Design review of a minibinder against ribosome hibernation promoting factor

The target was ribosome hibernation promoting factor from Nitrospirota, or possibly one domain of it. The site lay mostly on helices and combined a cluster of arginines, a patch of aromatic and aliphatic side chains, and several aspartates.

Target sequence: MQLRITGRHVEVTAALRRYLETRMKRLERYGPTLGPVQVVLGVEKFRHTAEVVLTLNGAVIQAKTSTKDLYVSIDQLFDKISNQMRKHKEKLVSHKPARVSARRAALDVREAEPKSVGLKTVRPSLRRLTIAEALERLGAQPSALVVFVDAASNRVQVVRRLEPDSIELIDPQPV

Starting binder, 69 residues: SDEELLEEYRENYARNDRSMEAMEEYRRERRARGEAEDEEEEEEDFLLAVSIMRESDREMEERVRRRMA

A model of the two together, with the target as the first chain:
Amino acid sequence: MQLRITGRHVEVTAALRRYLETRMKRLERYGPTLGPVQVVLGVEKFRHTAEVVLTLNGAVIQAKTSTKDLYVSIDQLFDKISNQMRKHKEKLVSHKPARVSARRAALDVREAEPKSVGLKTVRPSLRRLTIAEALERLGAQPSALVVFVDAASNRVQVVRRLEPDSIELIDPQPV
Amino acid sequence: SDEELLEEYRENYARNDRSMEAMEEYRRERRARGEAEDEEEEEEDFLLAVSIMRESDREMEERVRRRMA
């Protein structure tokens, strides 16, 4: 995570940076792909302000707080941005309710070739796994797959099930 | 001056105490509203902030000690 902190009439000490880094690192639980996070701390008419701007999945998310205490402003800022990120994540999931989406996904897999209407973008978290660990995560259903970073080669690989007893390892090679 | 440094130390110490009290109050209010998500993480974050403020207090105390030695 890239974190940029700017102080407006507020000194950004190494200790204060450590506090912000710890709090903002917890935001990674809402998605692995956080863009650069910008935090601005300031003083405005005897109030301490804190503002954050970040990008999650192409959406700009921002919050601003103002209280009489800098640390309280930071804590409130974290709560606001976490709530917005949680709601953003819920919108992505709830666009298609999980039970209905699971049934539709299964049906779409059975019919995907003739009914593909356009490009759908999926951005799963890339986990660092061994091939053995990837195989453990691989589902038994037809066309199940796992995309991961192979711990041994440090290359992105895919394992996918072709048949109940047949698994393919796809190991893309740079050209 | 020595008096200005002592005043800065006292002001910094008092400010850190007020911040700790304000943070505790905010956490109580949020818990009362049912907005607390993870009490263990919140405690860790609070203890980190206290550690930071106590380190600041120690740094100022050391400055006073060196100036007056």

Every structure and contact here was predicted, and every verdict on binding was inferred from those predictions, with nothing measured. The starting binder met the target mainly through helices 1 and 2. Each round mutated the current lead, meaning the best design up to that point, and was judged against it.

Round 1 introduced p.Leu48Glu and p.Met53Ile, both in helix 2, and the pair was predicted to boost binding. Binder Leu48 had rested against target Arg18, Tyr19 and Thr22, whereas Glu48 kept only Thr22. Binder Ile53 touched target Tyr71, as the methionine had. Elsewhere, binder Met23 and Arg27 gained contacts with target Tyr19, while binder Glu44 and Asp45 each lost a salt bridge. An acid may suit these arginine-rich surroundings, but neither mutation could be credited alone. Both were carried forward.

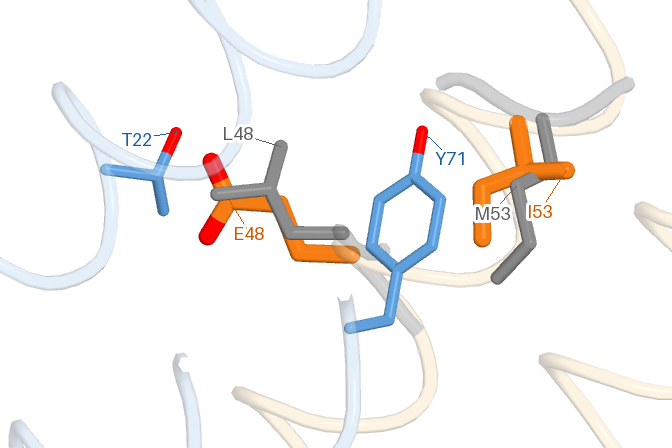
The mutations p.Leu48Glu and p.Met53Ile near target Thr22 and Tyr71, with the old binder laid onto the new pose, old side chains in gray, new ones in orange and target residues in blue. Here and below, any dashes link polar atoms that lie close in one sampled model; some don't hold up in repeat predictions, and the text doesn't count them.

Round 2 combined p.Arg27Leu in helix 1 with p.Ser56Gln in helix 2, and the variant was far less likely to bind, by the model. Binder Arg27 had made a hydrogen bond to target Tyr19 and a salt bridge to target Asp75, despite lying near the like-charged target Arg23. Binder Ser56 had only grazed target Ala15 and Arg18. The variant could not be placed reliably, so lost charge pairing and crowding by glutamine were only possible explanations. Neither mutation was kept.

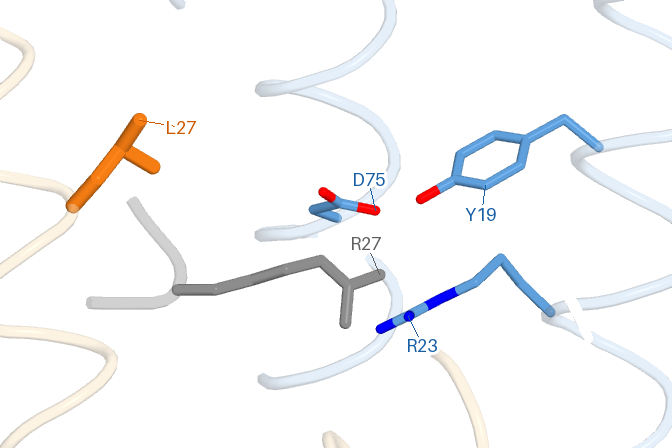
The mutation p.Arg27Leu, overlaid on the earlier pose, with target Tyr19, Arg23 and Asp75.

Round 3 brought p.Met23Leu in helix 1 together with p.Glu43Leu and p.Ser56Gly in helix 2, and was computed to be favorable. Binder Met23 had lain against target Tyr19 and Tyr71, while Leu23 met target Tyr71, Val72 and Asp75. Binder Leu43 and Gly56 had no consistent partner. Binder Asp45 regained its salt bridge to target Arg23, and binder Glu41 lost its packing against target Arg26. Branched leucine may have fitted its largely nonpolar patch well, but its share of the gain was not isolated. The triple mutant became the current lead.

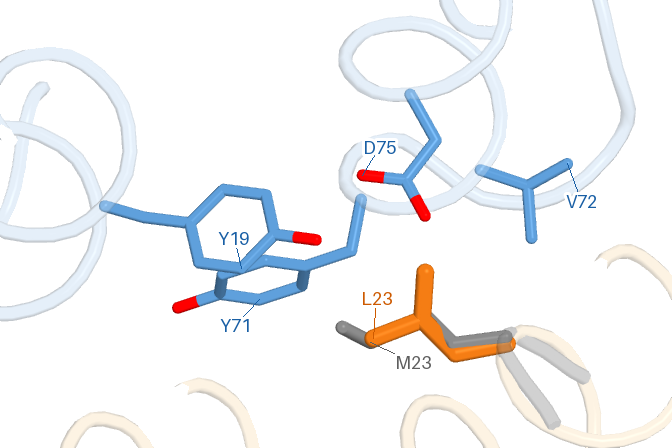
The mutation p.Met23Leu with target Tyr19, Tyr71, Val72 and Asp75.

Round 4 tried p.Ser19His in helix 1, which was predicted to be very harmful. Binder Ser19 had hydrogen-bonded to Asp69, in a target loop, while sitting against target Tyr71. The model found no dependable pose with histidine, whose ring was perhaps too large to stand in for a short hydroxyl side chain. Serine stayed.

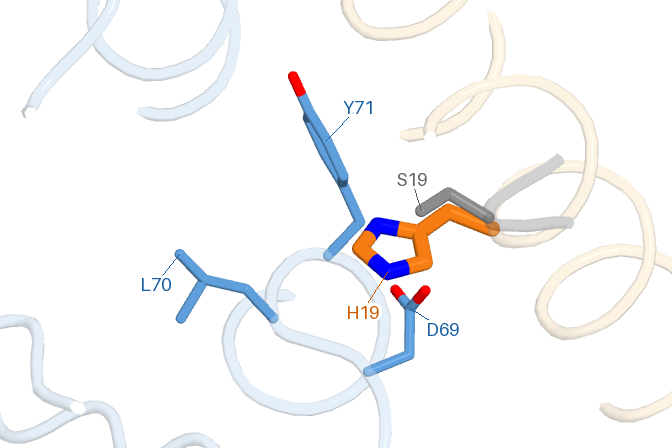
The mutation p.Ser19His, overlaid on the earlier pose, with target Asp69, Leu70 and Tyr71.

Round 5 made p.Asp45Met in helix 2, and the result was superior by the score. Binder Asp45 had formed salt bridges with target Arg23 and Arg26. Met45 instead lay against both arginines and target Phe78, with a backbone hydrogen bond to target Arg23. New salt bridges joined binder Arg27 to target Asp79, binder Glu44 to target Arg26, and binder Glu48 to target Arg23, although Arg27 lost its bond to target Tyr19. Methionine probably covered the aromatic ring and the arginines' aliphatic stems while neighboring acids took over the charge pairing. This design became the current lead.

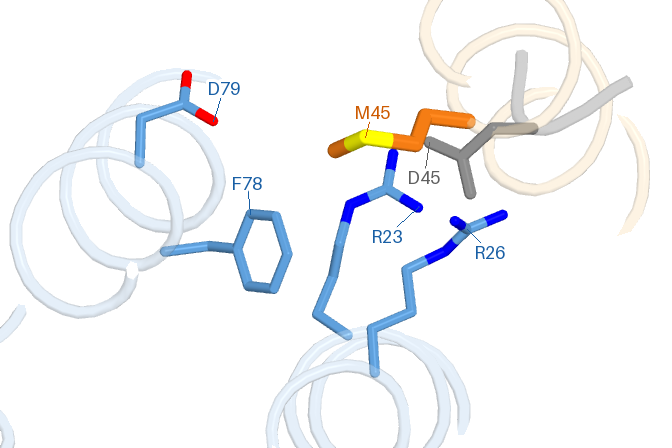
The mutation p.Asp45Met with target Arg23, Arg26, Phe78 and Asp79.

Round 6 joined p.Arg27Leu in helix 1 to p.Met45Leu and p.Glu55Asp in helix 2, and was predicted to diminish binding sharply. Binder Arg27 had paired with target Asp75 and Asp79, binder Met45 had reached target Phe78, and binder Glu55 had paired with target Arg18. No trustworthy pose emerged. Removing the positive charge or shortening the other side chains could have been responsible, and all three mutations were dropped.

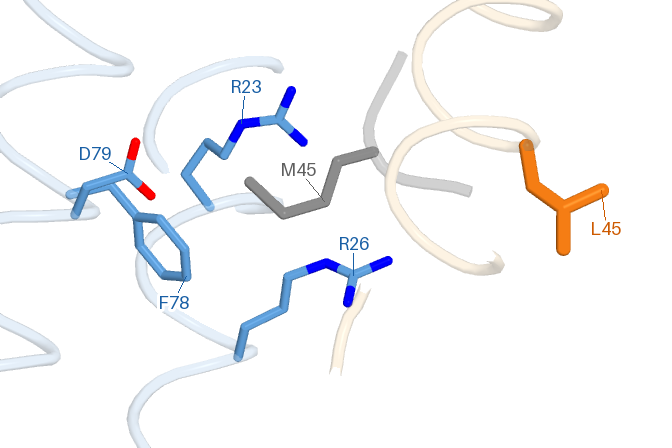
The mutation p.Met45Leu, overlaid on the earlier pose, with target Arg23, Arg26, Phe78 and Asp79.

Round 7 tested p.Glu55Gln in helix 2, which was predicted to be harmless. Binder Gln55 still lay along target Arg18 but could not form the glutamate's salt bridge. That charge pair apparently added little when a side chain of similar shape remained. With no gain, the current lead kept glutamate.

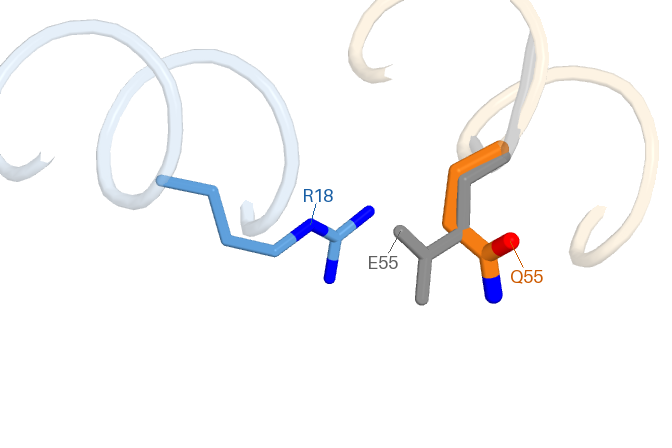
The mutation p.Glu55Gln with target Arg18.

Round 8 introduced p.Tyr26Leu in helix 1 and was computed to be strongly unfavorable. Binder Tyr26 had spanned target Val72, Asp75 and Gln76 and hydrogen-bonded to target Asp79. Leucine reached only Gln76. Binder Ala22 also lost contact with target Asp69, and binder Arg27 lost its bridge to target Asp75. The broad ring and its hydroxyl seemed to help seat this stretch of helix, and tyrosine was retained.

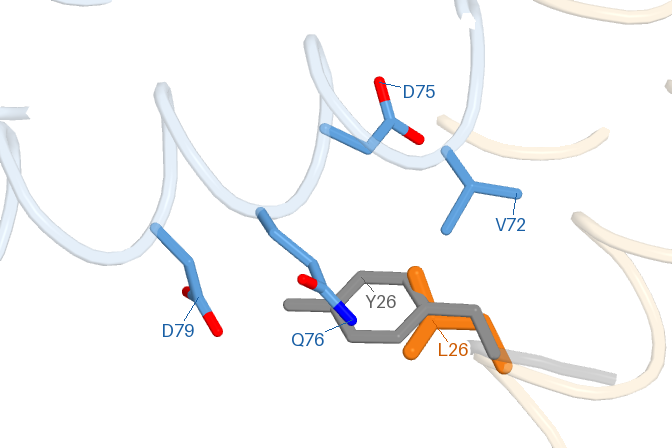
The mutation p.Tyr26Leu with target Val72, Asp75, Gln76 and Asp79.

Round 9 combined p.Ser19Arg in helix 1, p.Glu37Lys in the loop and p.Glu41Trp in helix 2, giving a design far inferior by the score. The pose shifted. Binder Arg19 formed a salt bridge with target Asp69, and binder Lys37 hydrogen-bonded to target Asn83 but brought positive charge close to target Arg86. Binder Trp41 met target Phe78, giving up the glutamate's bridges to target Arg26 and Arg29. Poorer charge matching may have outweighed the new contacts. The set was discarded.

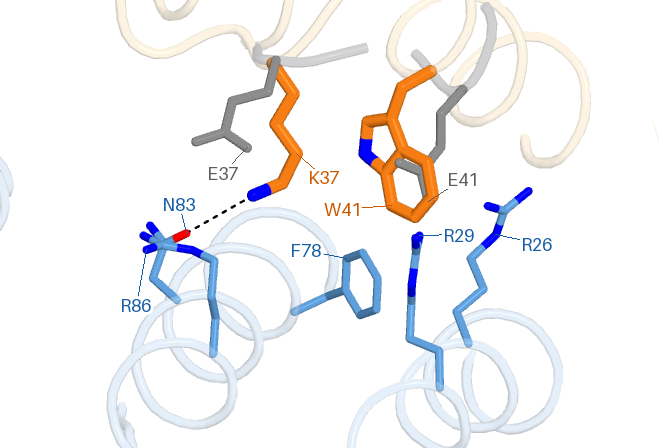
The mutations p.Glu41Trp and p.Glu37Lys with target Arg26, Arg29, Phe78, Asn83 and Arg86.

Round 10 paired p.Asn12Ser with p.Glu29Arg, both in helix 1, and by the model the variant was much less likely to bind. Neither binder position had held a stable contact with the target, yet the variant could not be positioned with confidence. The contacts did not explain this result, and the current lead stood.

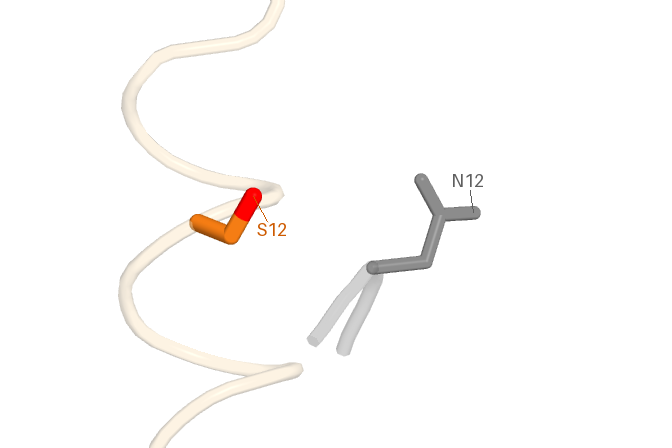
The mutation p.Asn12Ser, overlaid on the earlier pose, with no target residue near enough to draw.

Round 11 applied p.Leu23Met in helix 1, and the result was about level by the score. Binder Met23 kept target Tyr71 but lost Val72 and Asp75, and binder Ile52 no longer touched target Ala15. Either hydrophobic side chain therefore seemed adequate in this background, a further reason for caution in crediting leucine for round 3. The current lead kept Leu23.

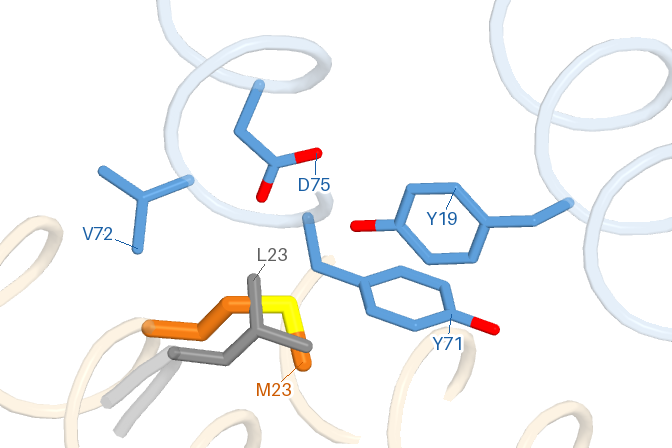
The mutation p.Leu23Met with target Tyr19, Tyr71, Val72 and Asp75.

Round 12 made p.Glu59Gln in helix 2, which was computed to be neutral. Binder Glu59 had formed a salt bridge with target Arg18, whereas glutamine found no lasting partner, and binder Glu55 lost its bridge to that arginine too. As in round 7, charge pairing there appeared dispensable, perhaps because water competes for it. The mutation was not adopted.

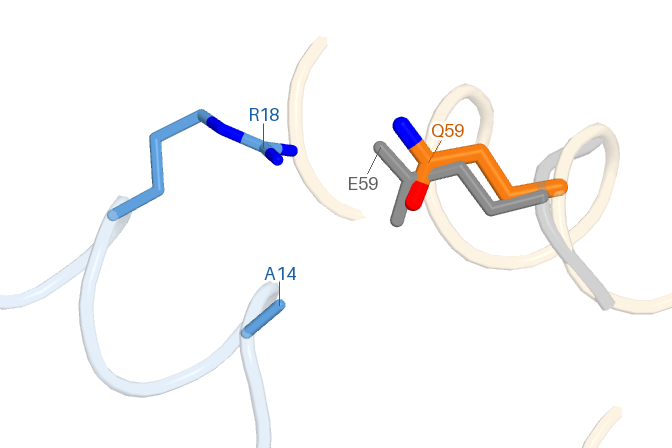
The mutation p.Glu59Gln with target Ala14 and Arg18.

Round 13 tried p.Glu41Ser in helix 2, and it was predicted to diminish binding greatly. Binder Glu41 had bridged target Arg26 and Arg29, and the serine variant had no reliable placement. Serine lacks both the charge and the reach of glutamate, so this single change suggested that these salt bridges mattered, in keeping with round 9. Glutamate stayed.

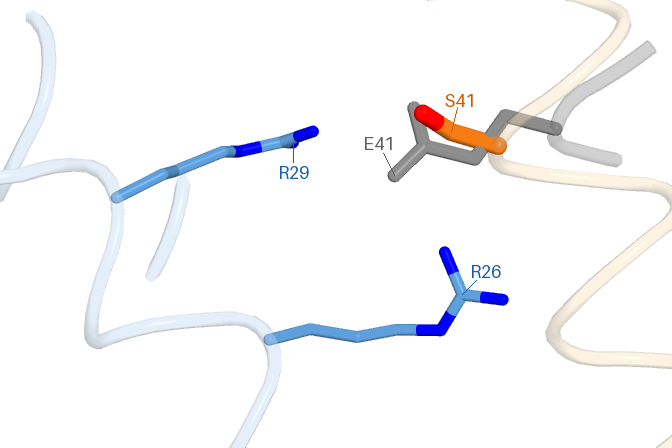
The mutation p.Glu41Ser, overlaid on the earlier pose, with target Arg26 and Arg29.

Round 14 coupled p.Arg27Met in helix 1 with p.Met45Phe in helix 2, a combination predicted to be severely harmful. The pose was left uncertain. Methionine could not replace the bridges from binder Arg27 to target Asp75 and Asp79, and a rigid ring may have fitted poorly where binder Met45 had lain among target Arg23, Arg26 and Phe78. The effects could not be separated, and neither mutation was kept.

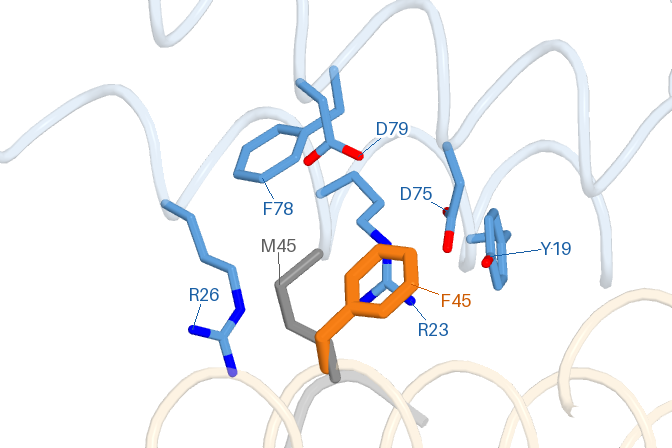
The mutation p.Met45Phe, overlaid on the earlier pose, with target Tyr19, Arg23, Arg26, Asp75, Phe78 and Asp79.

Round 15 tested p.Ser19Tyr in helix 1, which proved far inferior by the score. The model could not settle on a complex. As with histidine, a bulky ring probably could not occupy the spot where binder Ser19 met target Asp69 and Tyr71. The current lead was unchanged.

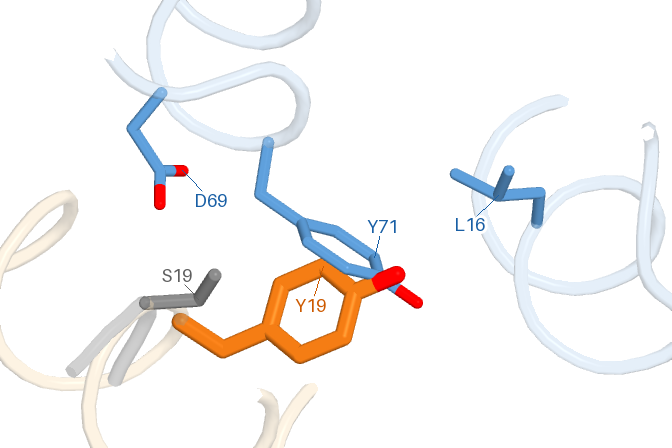
The mutation p.Ser19Tyr, overlaid on the earlier pose, with target Leu16, Asp69 and Tyr71.

Round 16 introduced p.Gly56Asn in helix 2 and was computed to be highly unfavorable. Binder Gly56 had just brushed target Ala15 and Arg18, and the variant yielded no credible pose. Serine and glycine had both been accommodated here, whereas designs carrying asparagine or glutamine fared badly, which suggested limited room. Glycine was retained.

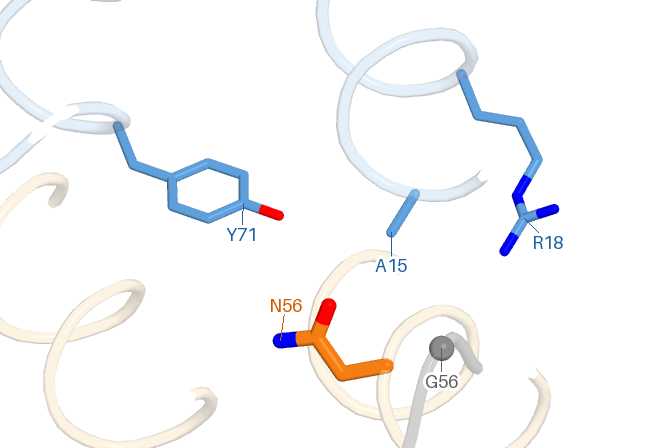
The mutation p.Gly56Asn, overlaid on the earlier pose, with target Ala15, Arg18 and Tyr71.

Round 17 made p.Ser19Asn and p.Arg30Asn in helix 1, leaving the design far less likely to bind, by the model. Binder Asn19 still touched target Tyr71 but lost the hydrogen bond to target Asp69. Binder Asn30 scarcely reached target Asp79, with which the arginine had formed a salt bridge. Binder Glu37 gained a bridge to target Arg86, and binder Glu55 lost its own to target Arg18. Weaker engagement of the aspartates was a plausible cause, and both mutations were dropped.

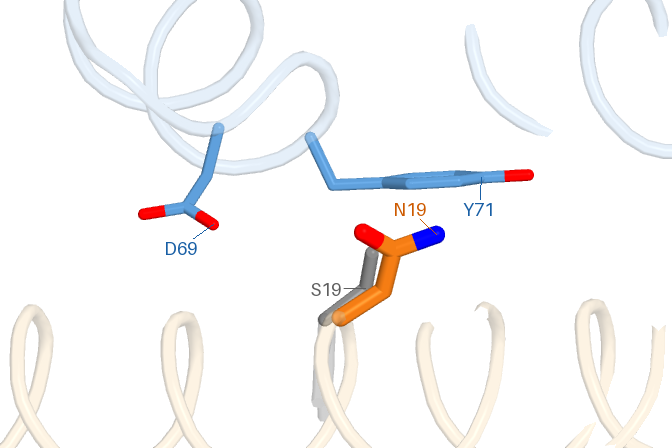
The mutation p.Ser19Asn with target Asp69 and Tyr71.

Round 18 combined p.Ser19Phe in helix 1 with p.Ala49Met and p.Glu55Tyr in helix 2, and was predicted to be very harmful. Each enlarged a binder side chain already touching the target: Ser19 at target Asp69 and Tyr71, Ala49 at target Tyr19, and Glu55 at target Arg18. Crowding was a reasonable guess, though no dependable pose was available to check it. None was carried forward.

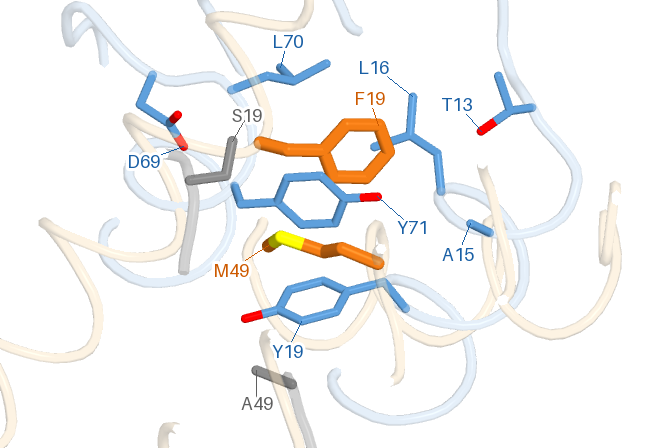
The mutations p.Ser19Phe and p.Ala49Met, overlaid on the earlier pose, with target residues including Ala15, Tyr19, Asp69 and Tyr71.

The best design overall came from round 5. It carried p.Met23Leu, p.Glu43Leu, p.Asp45Met, p.Leu48Glu, p.Met53Ile and p.Ser56Gly, was far superior to the start by the score, and had a confidently predicted interface.

Final sequence: SDEELLEEYRENYARNDRSMEALEEYRRERRARGEAEDEEEELEMFLEAVSIIREGDREMEERVRRRMA

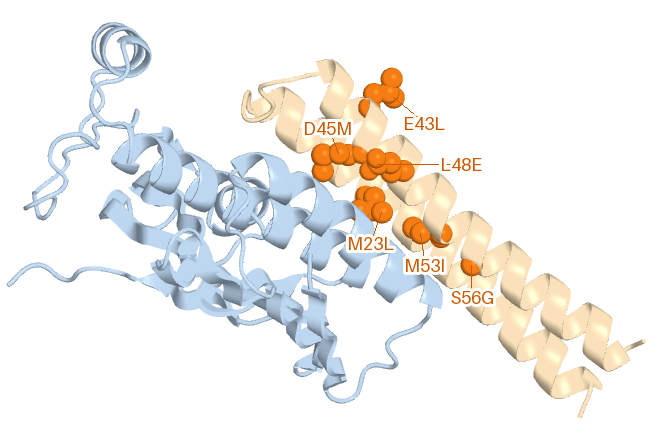
The whole final complex, with the target in pale blue, the binder in pale orange and side chains that differ from the start as orange spheres.

On binder helix 1, the predictions favored polar partners for the target's aspartates beside hydrophobic cover for target Tyr71 and Val72. That meant a small Ser19 at target Asp69, leucine or methionine at 23, an aromatic Tyr26 reaching target Asp79, and arginines at 27 and 30 facing the acidic patch of target Asp75 and Asp79. Single mutations supported the serine and tyrosine, while those arginines were only ever changed alongside other residues.

On binder helix 2, the predictions favored an acidic Glu41 for target Arg26 and Arg29, and a flexible, nonpolar Met45 against target Arg23, Arg26 and Phe78, with binder Glu44 and Glu48 supplying nearby charge. Binder Ala49, Ile52 and Ile53 covered the region around target Tyr19 and Tyr71, whereas the charge at binder position 55 or 59 could be removed with little predicted effect. The changes to avoid, by the model, were larger side chains at binder positions 19 and 56, loss of the tyrosine at 26 or the acid at 41 and, less certainly, loss of the arginines at 27 and 30.